# Mutating a minibinder against a bacterial DUF4143 protein

The target is a bacterial DUF4143 domain-containing protein.

Target sequence: MFILVKKMYLNELVNSYLYKDILEIDGIRKSSTINKLLKLLAFVLIPLTGYSRNLRKEISKKARYYFYDLGVRNALINQFNPLSLRNDVGDLWENYIVLERIKKQAYKHIFSSNYFWRTYSQQEIDWVEERDGKLYGYEIKWNSKAVVKQPTEWAALYKNTEFSCINPENYLDLIT

Starting binder sequence: EPPPFTREEAREILVRFMEIYQGAGKDVRETIRRLREEAEEAGNEDLYLLFLALLLIKIMFDNQ

Co-folded model of the target and the binder:
């Protein structure tokens, strides 16, 4: 189920971005070649889907992506905007925390379904875990002095939840 | 599921991809043409598929 969902999102992405320029490439239309491409994408990218119990308010149809290898991420992204390193540090931090949290979940046998959360009104939580009958929302910030409040729609839509901000001063318990 | 390339091979391929992408003026159609030509000269279909994966990732994040 989870692998099939990943393939569906990646296949939609390939069709959306490449339909004009890639459809002219021989062999890429065959399912076996598409599956090889999707497997290569899955070794580079971690897809994350949107959490939703209310499709009218919550965005769940687009995936968000993180990199399995931060060196690959930096080579592909940072070569466009070397002067923007400070603007990129928050995204790098978010990817690092997500990657390390997934590693901890595996090592510690934490059985969680992982999501982001976003509404059409643009409220969002970067990382959501559904585990032990409870929802845990984590906003991930590089700036330890940022004031982060629980989104009002989150508190209104869900009961039995927790919300916290993860930053460089408190992140260790989440990833170790 | 191990990838078809070592980490060192993937790094070299990434460097070559970026050279081709930049040399093509970041034009998607010209990039694909040059990537296909490079992989055909190497006789390596897996290289072409990795090039396409890197291009897709590049486009996806550039359009964020």
């Amino acid at each position: 189920m989870f692998i099939l969902v990943k393939k569906m999102y990646l296949n939609e992405l390939v069709n959306s971005y490449l339909y004009k320029d890639i459809l002219e490439i021989d062999g890429i239309r065959k399912s076996s070649t598409i599956n090889k491409l999707l497997k290569l994408l899955a070794f580079v990218l971690i897809p994350l889907t949107g959490y939703s119990r209310n499709l009218r308010k919550e965005i769940s149809k687009k995936a968000r992506y993180y990199f399995y290898d931060l060196g690959v991420r930096n080579a592909l992204i940072n070569q466009f905007n070397p002067l923007s390193l400070r603007n990129d540090v928050g995204d790098l931090w978010e990817n690092y925390i997500v990657l390390e949290r997934i590693k901890k979940q595996a090592y510690k046998h934490i059985f969680s379904s992982n999501y982001f959360w976003r509404t059409y009104s643009q409220q969002e939580i970067d990382w959501v875990e559904e585990r032990d009958g409870k929802l845990y929302g984590y906003e991930i910030k590089w700036n330890s002095k940022a004031v982060v409040k629980q989104p009002t729609e989150w508190a209104a839509l869900y009961k039995n939840t927790e919300f916290s901000c993860i930053n460089p001063e408190n992140y260790l318990d989440l990833i170790t | 599921e191990p990838p078809p390339f070592t980490r060192e091979e993937a790094r070299e391929i990434l460097v070559r991809f970026m050279e081709i992408y930049q040399g093509a003026g970041k034009d998607v159609r010209e990039t694909i043409r040059r990537l296909r030509e490079e992989a055909e000269e190497a006789g390596n279909e897996d290289l072409y598929l990795l090039f396409l994966a890197l291009l897709l990732i590049k486009i996806m994040f550039d359009n964020q």

All structures and effects described here are model predictions, untested by experiment.

Design 1 makes V28P, L56I and M60F in the starting binder, the first incumbent. Binder V28 grazes target D21, L56 meets target L18, and M60 lies against target L13 and Y65. With these mutations, the binder is predicted to bind less strongly. No reliable pose emerges, so contacts cannot single out a cause.

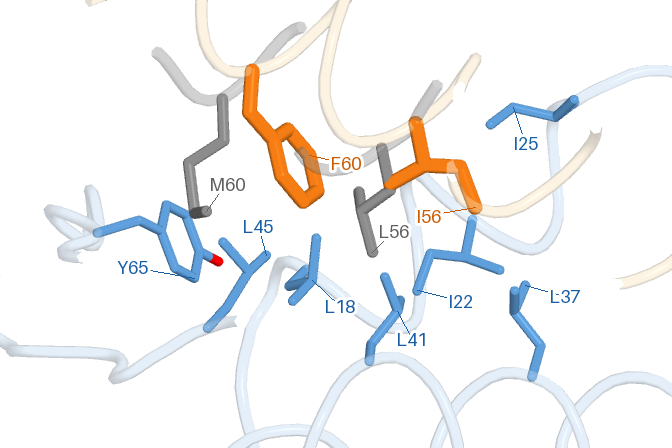
L56I and M60F near target L18, I22, L41 and Y65, with old side chains gray, new ones orange and target residues blue. These views use one predicted model apiece and draw its polar contacts as dashes; a bond that most other predictions lack is treated as absent in the text.

Design 2 makes L50M in helix 3, where leucine only brushes target L40. What this does, in the model, is boost binding greatly, and the design becomes the incumbent. Methionine settles against L40, perhaps because its flexible chain reaches farther. Binder R7 also gains packing and a hydrogen bond at target F43, and R11 a salt bridge to target D69.

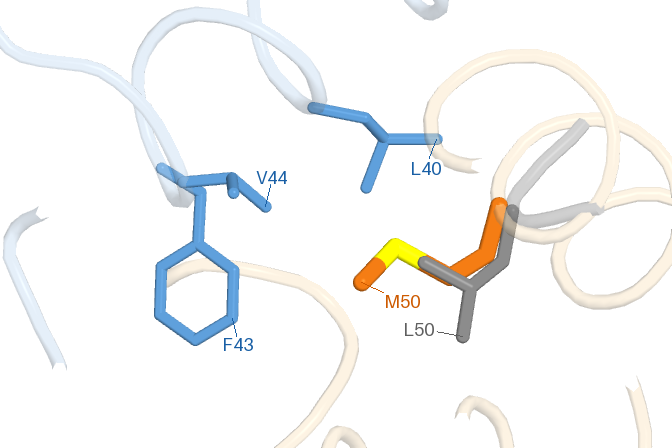
L50M with target L40, F43 and V44.

Design 3 makes F61L, replacing a ring that rests on target F67 and I77. Here is the predicted effect: affinity falls. Leucine keeps both partners and adds target L76, so lost partners cannot explain the decline; an aromatic ring may simply fit better.

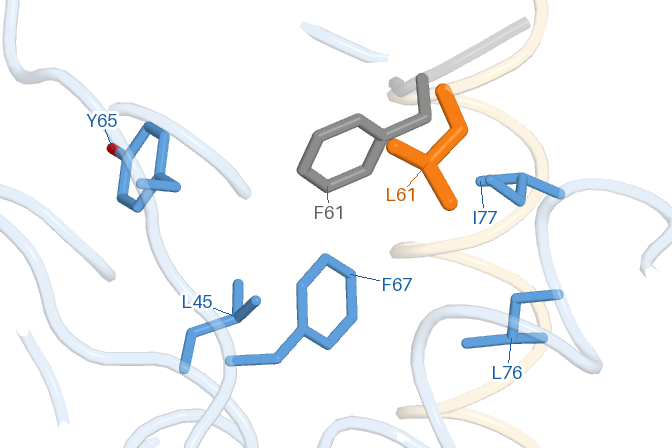
F61L with target F67, L76 and I77.

Design 4 makes I59L, where isoleucine skims target Y17 and L18. As a result, computed affinity roughly holds, and the incumbent stays. Leucine sits more firmly on L18, but exchanging similar hydrophobic side chains here seems to matter little.

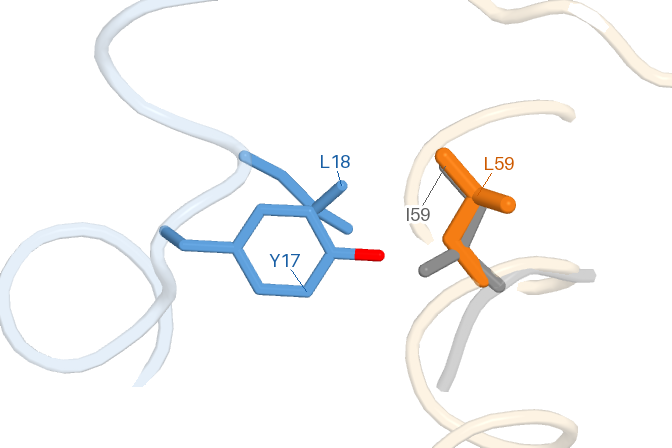
I59L with target Y17 and L18.

Design 5 makes E45Y, at a position without a lasting target contact. So mutated, the binder is expected to bind about as strongly, and the incumbent remains. Tyrosine just reaches target T33. Gains elsewhere, including binder A10 against target F43, may offset losses that include the R11 salt bridge.

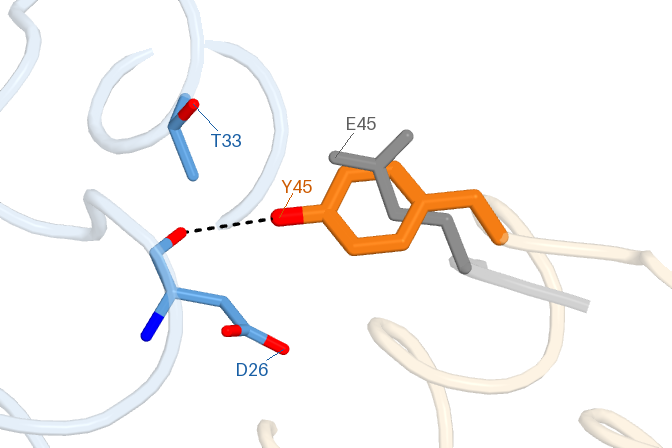
E45Y with target D26 and T33.

Design 6 makes R11Y in helix 1, replacing the arginine paired with target D69. Its basic effect is to reduce predicted binding sharply. Tyrosine finds no stable partner, and binder K58 loses its hydrogen bond to the target L76 backbone. Lost charge pairing probably contributes, but design 5 tolerates losing that bridge, so the wider disturbance may matter too.

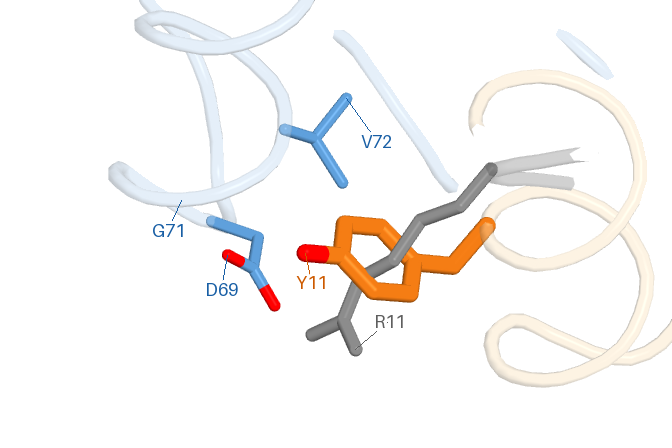
R11Y with target D69, G71 and V72.

Design 7 combines T6W, R7G and M60I. Binder T6 grazes target F43, R7 lies against F43 and hydrogen-bonds to its backbone, and M60 touches target L13, Y17 and Y65. Here is what the combination does: it greatly lowers modelled affinity. Tryptophan meets target L40 and V44, isoleucine meets target E12 and Y65, and glycine holds nothing. Losing R7 is a plausible cause, though the three effects are entangled.

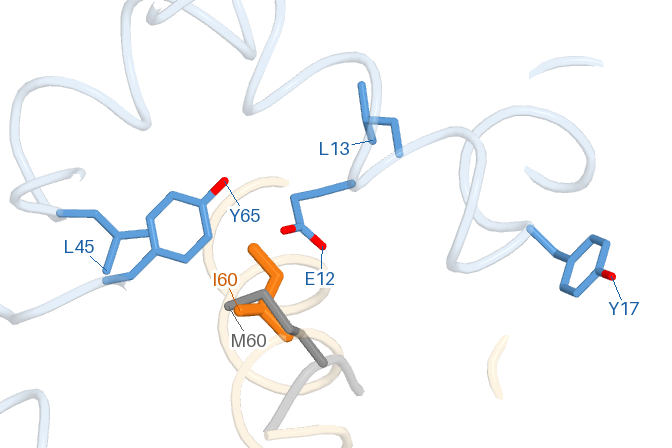
M60I with target E12, L13, Y17 and Y65.

Design 8 makes L49Y in helix 3, where leucine rests against target T33 and K36. In consequence, predicted affinity decreases steeply. There is no dependable pose to inspect, but the larger, rigid ring may not fit against this target helix.

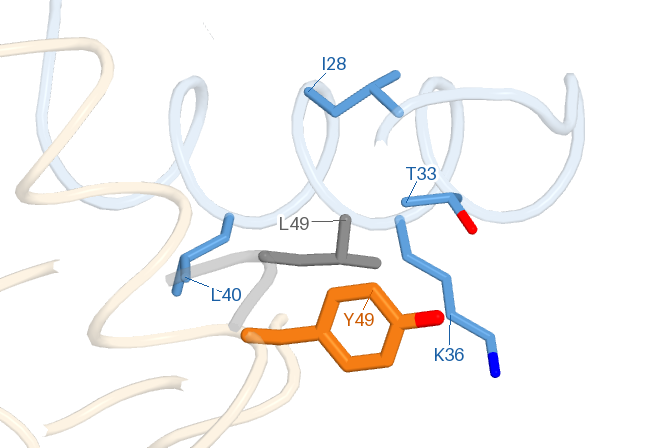
L49Y with target I28, T33, K36 and L40.

Design 9 makes T6W alone, at the loop residue that lightly touches target F43. With this mutation, the binder is predicted to bind far less strongly. Tryptophan contacts target F43, Y68 and D69, but the pose shifts, separating binder F17 from target L76 and binder I32 from target I22 and I25. Accommodating the bulky ring apparently costs packing elsewhere.

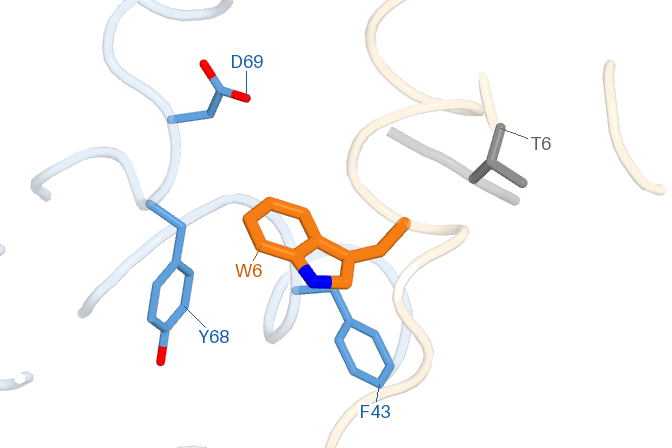
T6W with target F43, Y68 and D69.

Design 10 makes R7L, removing the arginine that leans on target F43 and bonds to its backbone. What this does is cut computed binding severely. The pose is uncertain, but leucine is shorter and its side chain cannot donate a hydrogen bond, either of which could explain the loss.

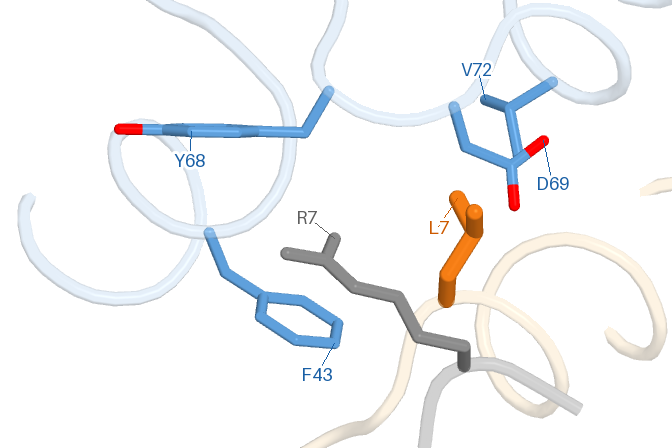
R7L, laid onto the earlier design's pose, with target F43, Y68 and D69.

Design 11 makes M18H in helix 1, where methionine brushes target A75 and L76. Here is the expected effect: affinity drops substantially. Histidine has no consistent partner, binder L14 leaves target L76, and R7 loses its hydrogen bond. In this background, the polar ring may unsettle the seating of helix 1.

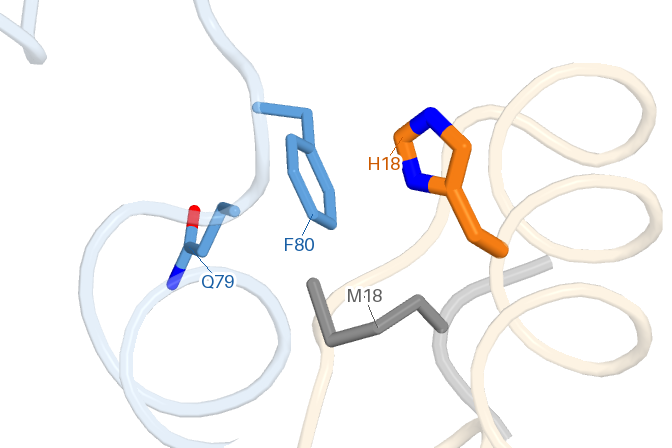
M18H, with the old binder laid onto the new pose, near target Q79 and F80.

Design 12 combines R7Y, L56I and F61L. In the incumbent, R7 engages target F43; L56 touches target L13, V14, Y17 and L41; and F61 meets target F67 and I77. As a result of the mutations, predicted affinity decreases greatly. In a shifted pose, tyrosine meets target Y68 and D69, isoleucine a patch including target L18, I22 and L41, and leucine target F67 and F80. F61L, unfavorable alone, probably contributes.

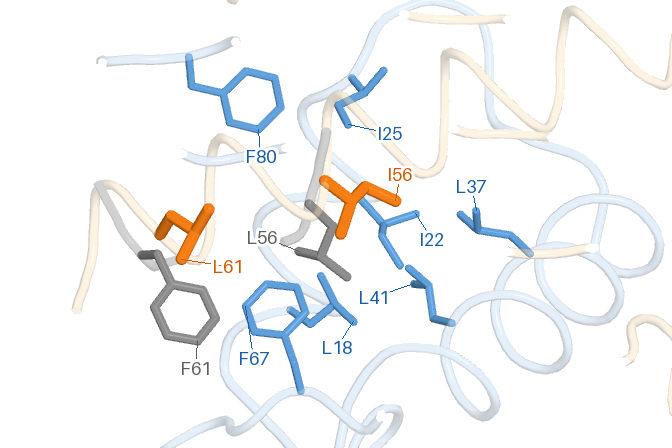
L56I and F61L with target L18, I22, L41, F67 and F80.

Design 13 combines L14A, N44S and I59L. Binder L14 lies against target V72, A75 and L76, loop residue N44 has no steady partner, and I59 skims target Y17 and L18. Given these mutations, the binder is predicted to bind more strongly, and it becomes the incumbent. Alanine keeps only V72, while S44 and L59 make no lasting contact. Binder R7 and R11 gain packing against target D69, and R11 against target G71. A smaller residue 14 may let helix 1 settle closer, but no design isolates that mutation.

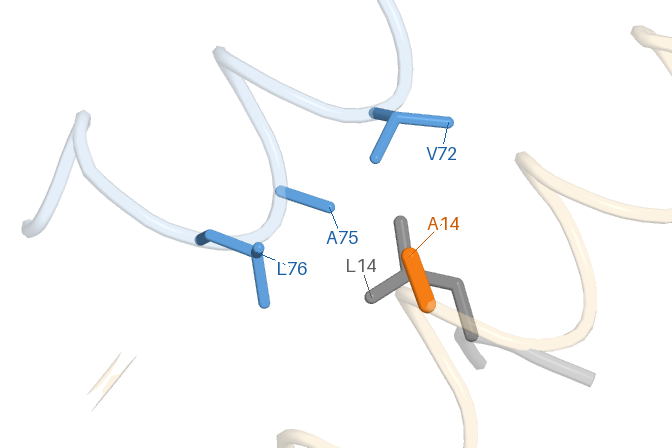
L14A with target V72, A75 and L76.

Design 14 combines R7Y, Y48I and M50Y. Binder R7 now engages target F43 and D69, Y48 has no stable contact, and M50 covers target L40, F43 and V44. What these do, basically, is leave predicted binding as it was, so the incumbent stands. Y7 preserves arginine's partners and its hydrogen bond, Y50 keeps L40 and V44, and I48 remains unengaged. In this setting, the tyrosines seem able to do much the same work as the residues they replace.

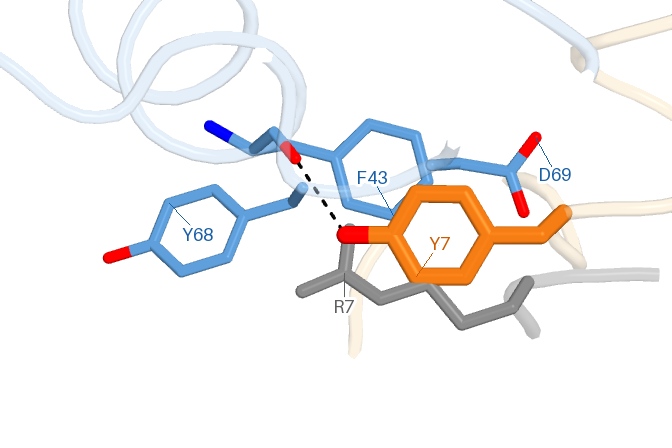
R7Y with target F43, Y68 and D69.

Design 15 makes D46S, M50E and L56P in helix 3. Binder D46 grazes target L40, M50 covers the patch around it, and L56 touches target L18 and I22. Here is their joint effect: modelled affinity plunges. Serine loses contact, glutamate scarcely reaches L40, and proline keeps only I22; the pose shifts and R7 disengages from target F43 and D69. A charge on a hydrophobic patch and a proline within a helix are both likely liabilities.

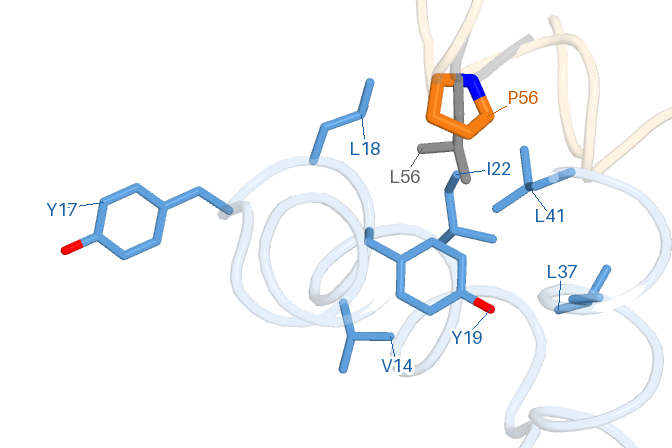
L56P with target V14, Y17, L18 and I22.

Design 16 makes R36Q in helix 2, where arginine has no persistent target contact. Following this mutation, expected affinity holds about level, and the incumbent is retained. Glutamine is equally unengaged, suggesting that this position contributes little to the interface.

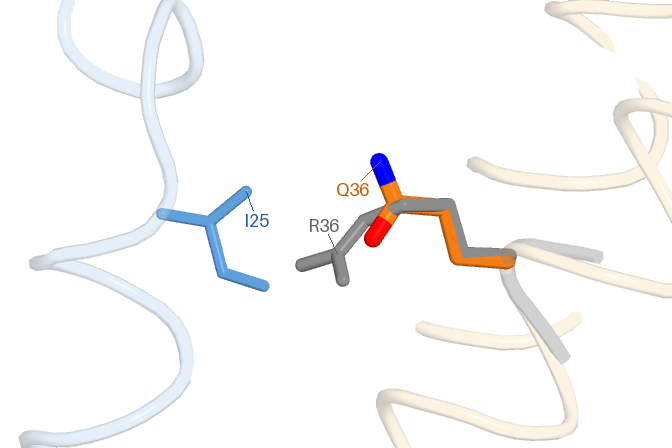
R36Q with target I25.

Design 17 makes M18H in the current incumbent, whose methionine rests on target L76. So changed, the binder is predicted to bind about as strongly, and the mutation is not kept. Histidine now hydrogen-bonds to target Q79, and binder D46 gains a salt bridge to target K36. These may compensate for lost packing, and the contrast with design 11 suggests that the surrounding sequence matters.

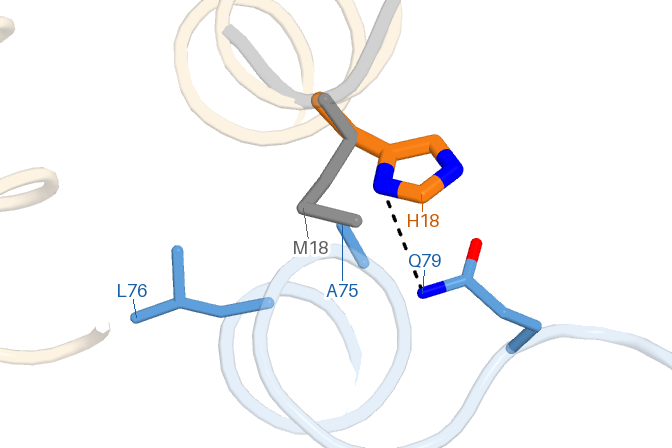
M18H with target A75, L76 and Q79.

The best overall is design 13, which carries L14A, N44S, L50M and I59L and is predicted to bind far better than the starting binder.

Final binder sequence: EPPPFTREEAREIAVRFMEIYQGAGKDVRETIRRLREEAEEAGSEDLYLMFLALLLIKLMFDNQ

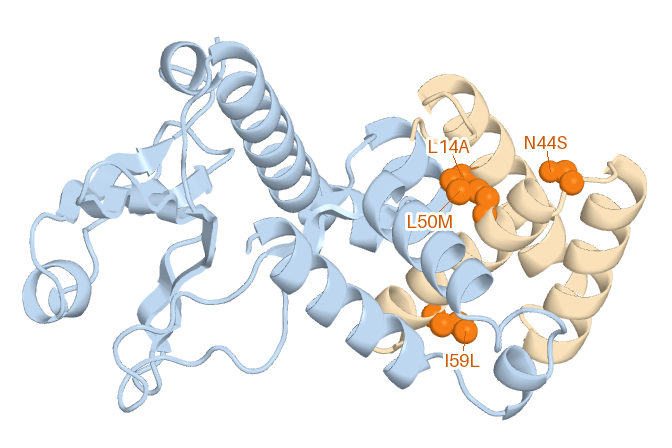
The final complex, with the target pale blue, the binder pale orange and side chains that differ from the start as orange spheres.

Against this target, the predictions favor a hydrophobic face on binder helix 3: L49 against target T33 and K36, L56 against target L18 and I22, M60 against target L13 and Y65, and an aromatic F61 against target F67 and I77. Methionine is preferred to leucine at position 50, over target L40, F43 and V44. Binder I57, never varied, sits among target L41, V44, L45, F67 and L76.

On helix 1, they favor a long hydrogen-bond donor at position 7 for the target F43 backbone, and arginine at 11 for target D69. Alanine suits position 14, at least alongside S44 and L59, while tolerance of histidine at 18 depends on the background. They disfavor tryptophan at 6, leucine at 7 or 61, and tyrosine at 11 or 49. On the evidence of combined mutations only, they also discourage glutamate at 50 and proline or isoleucine at 56.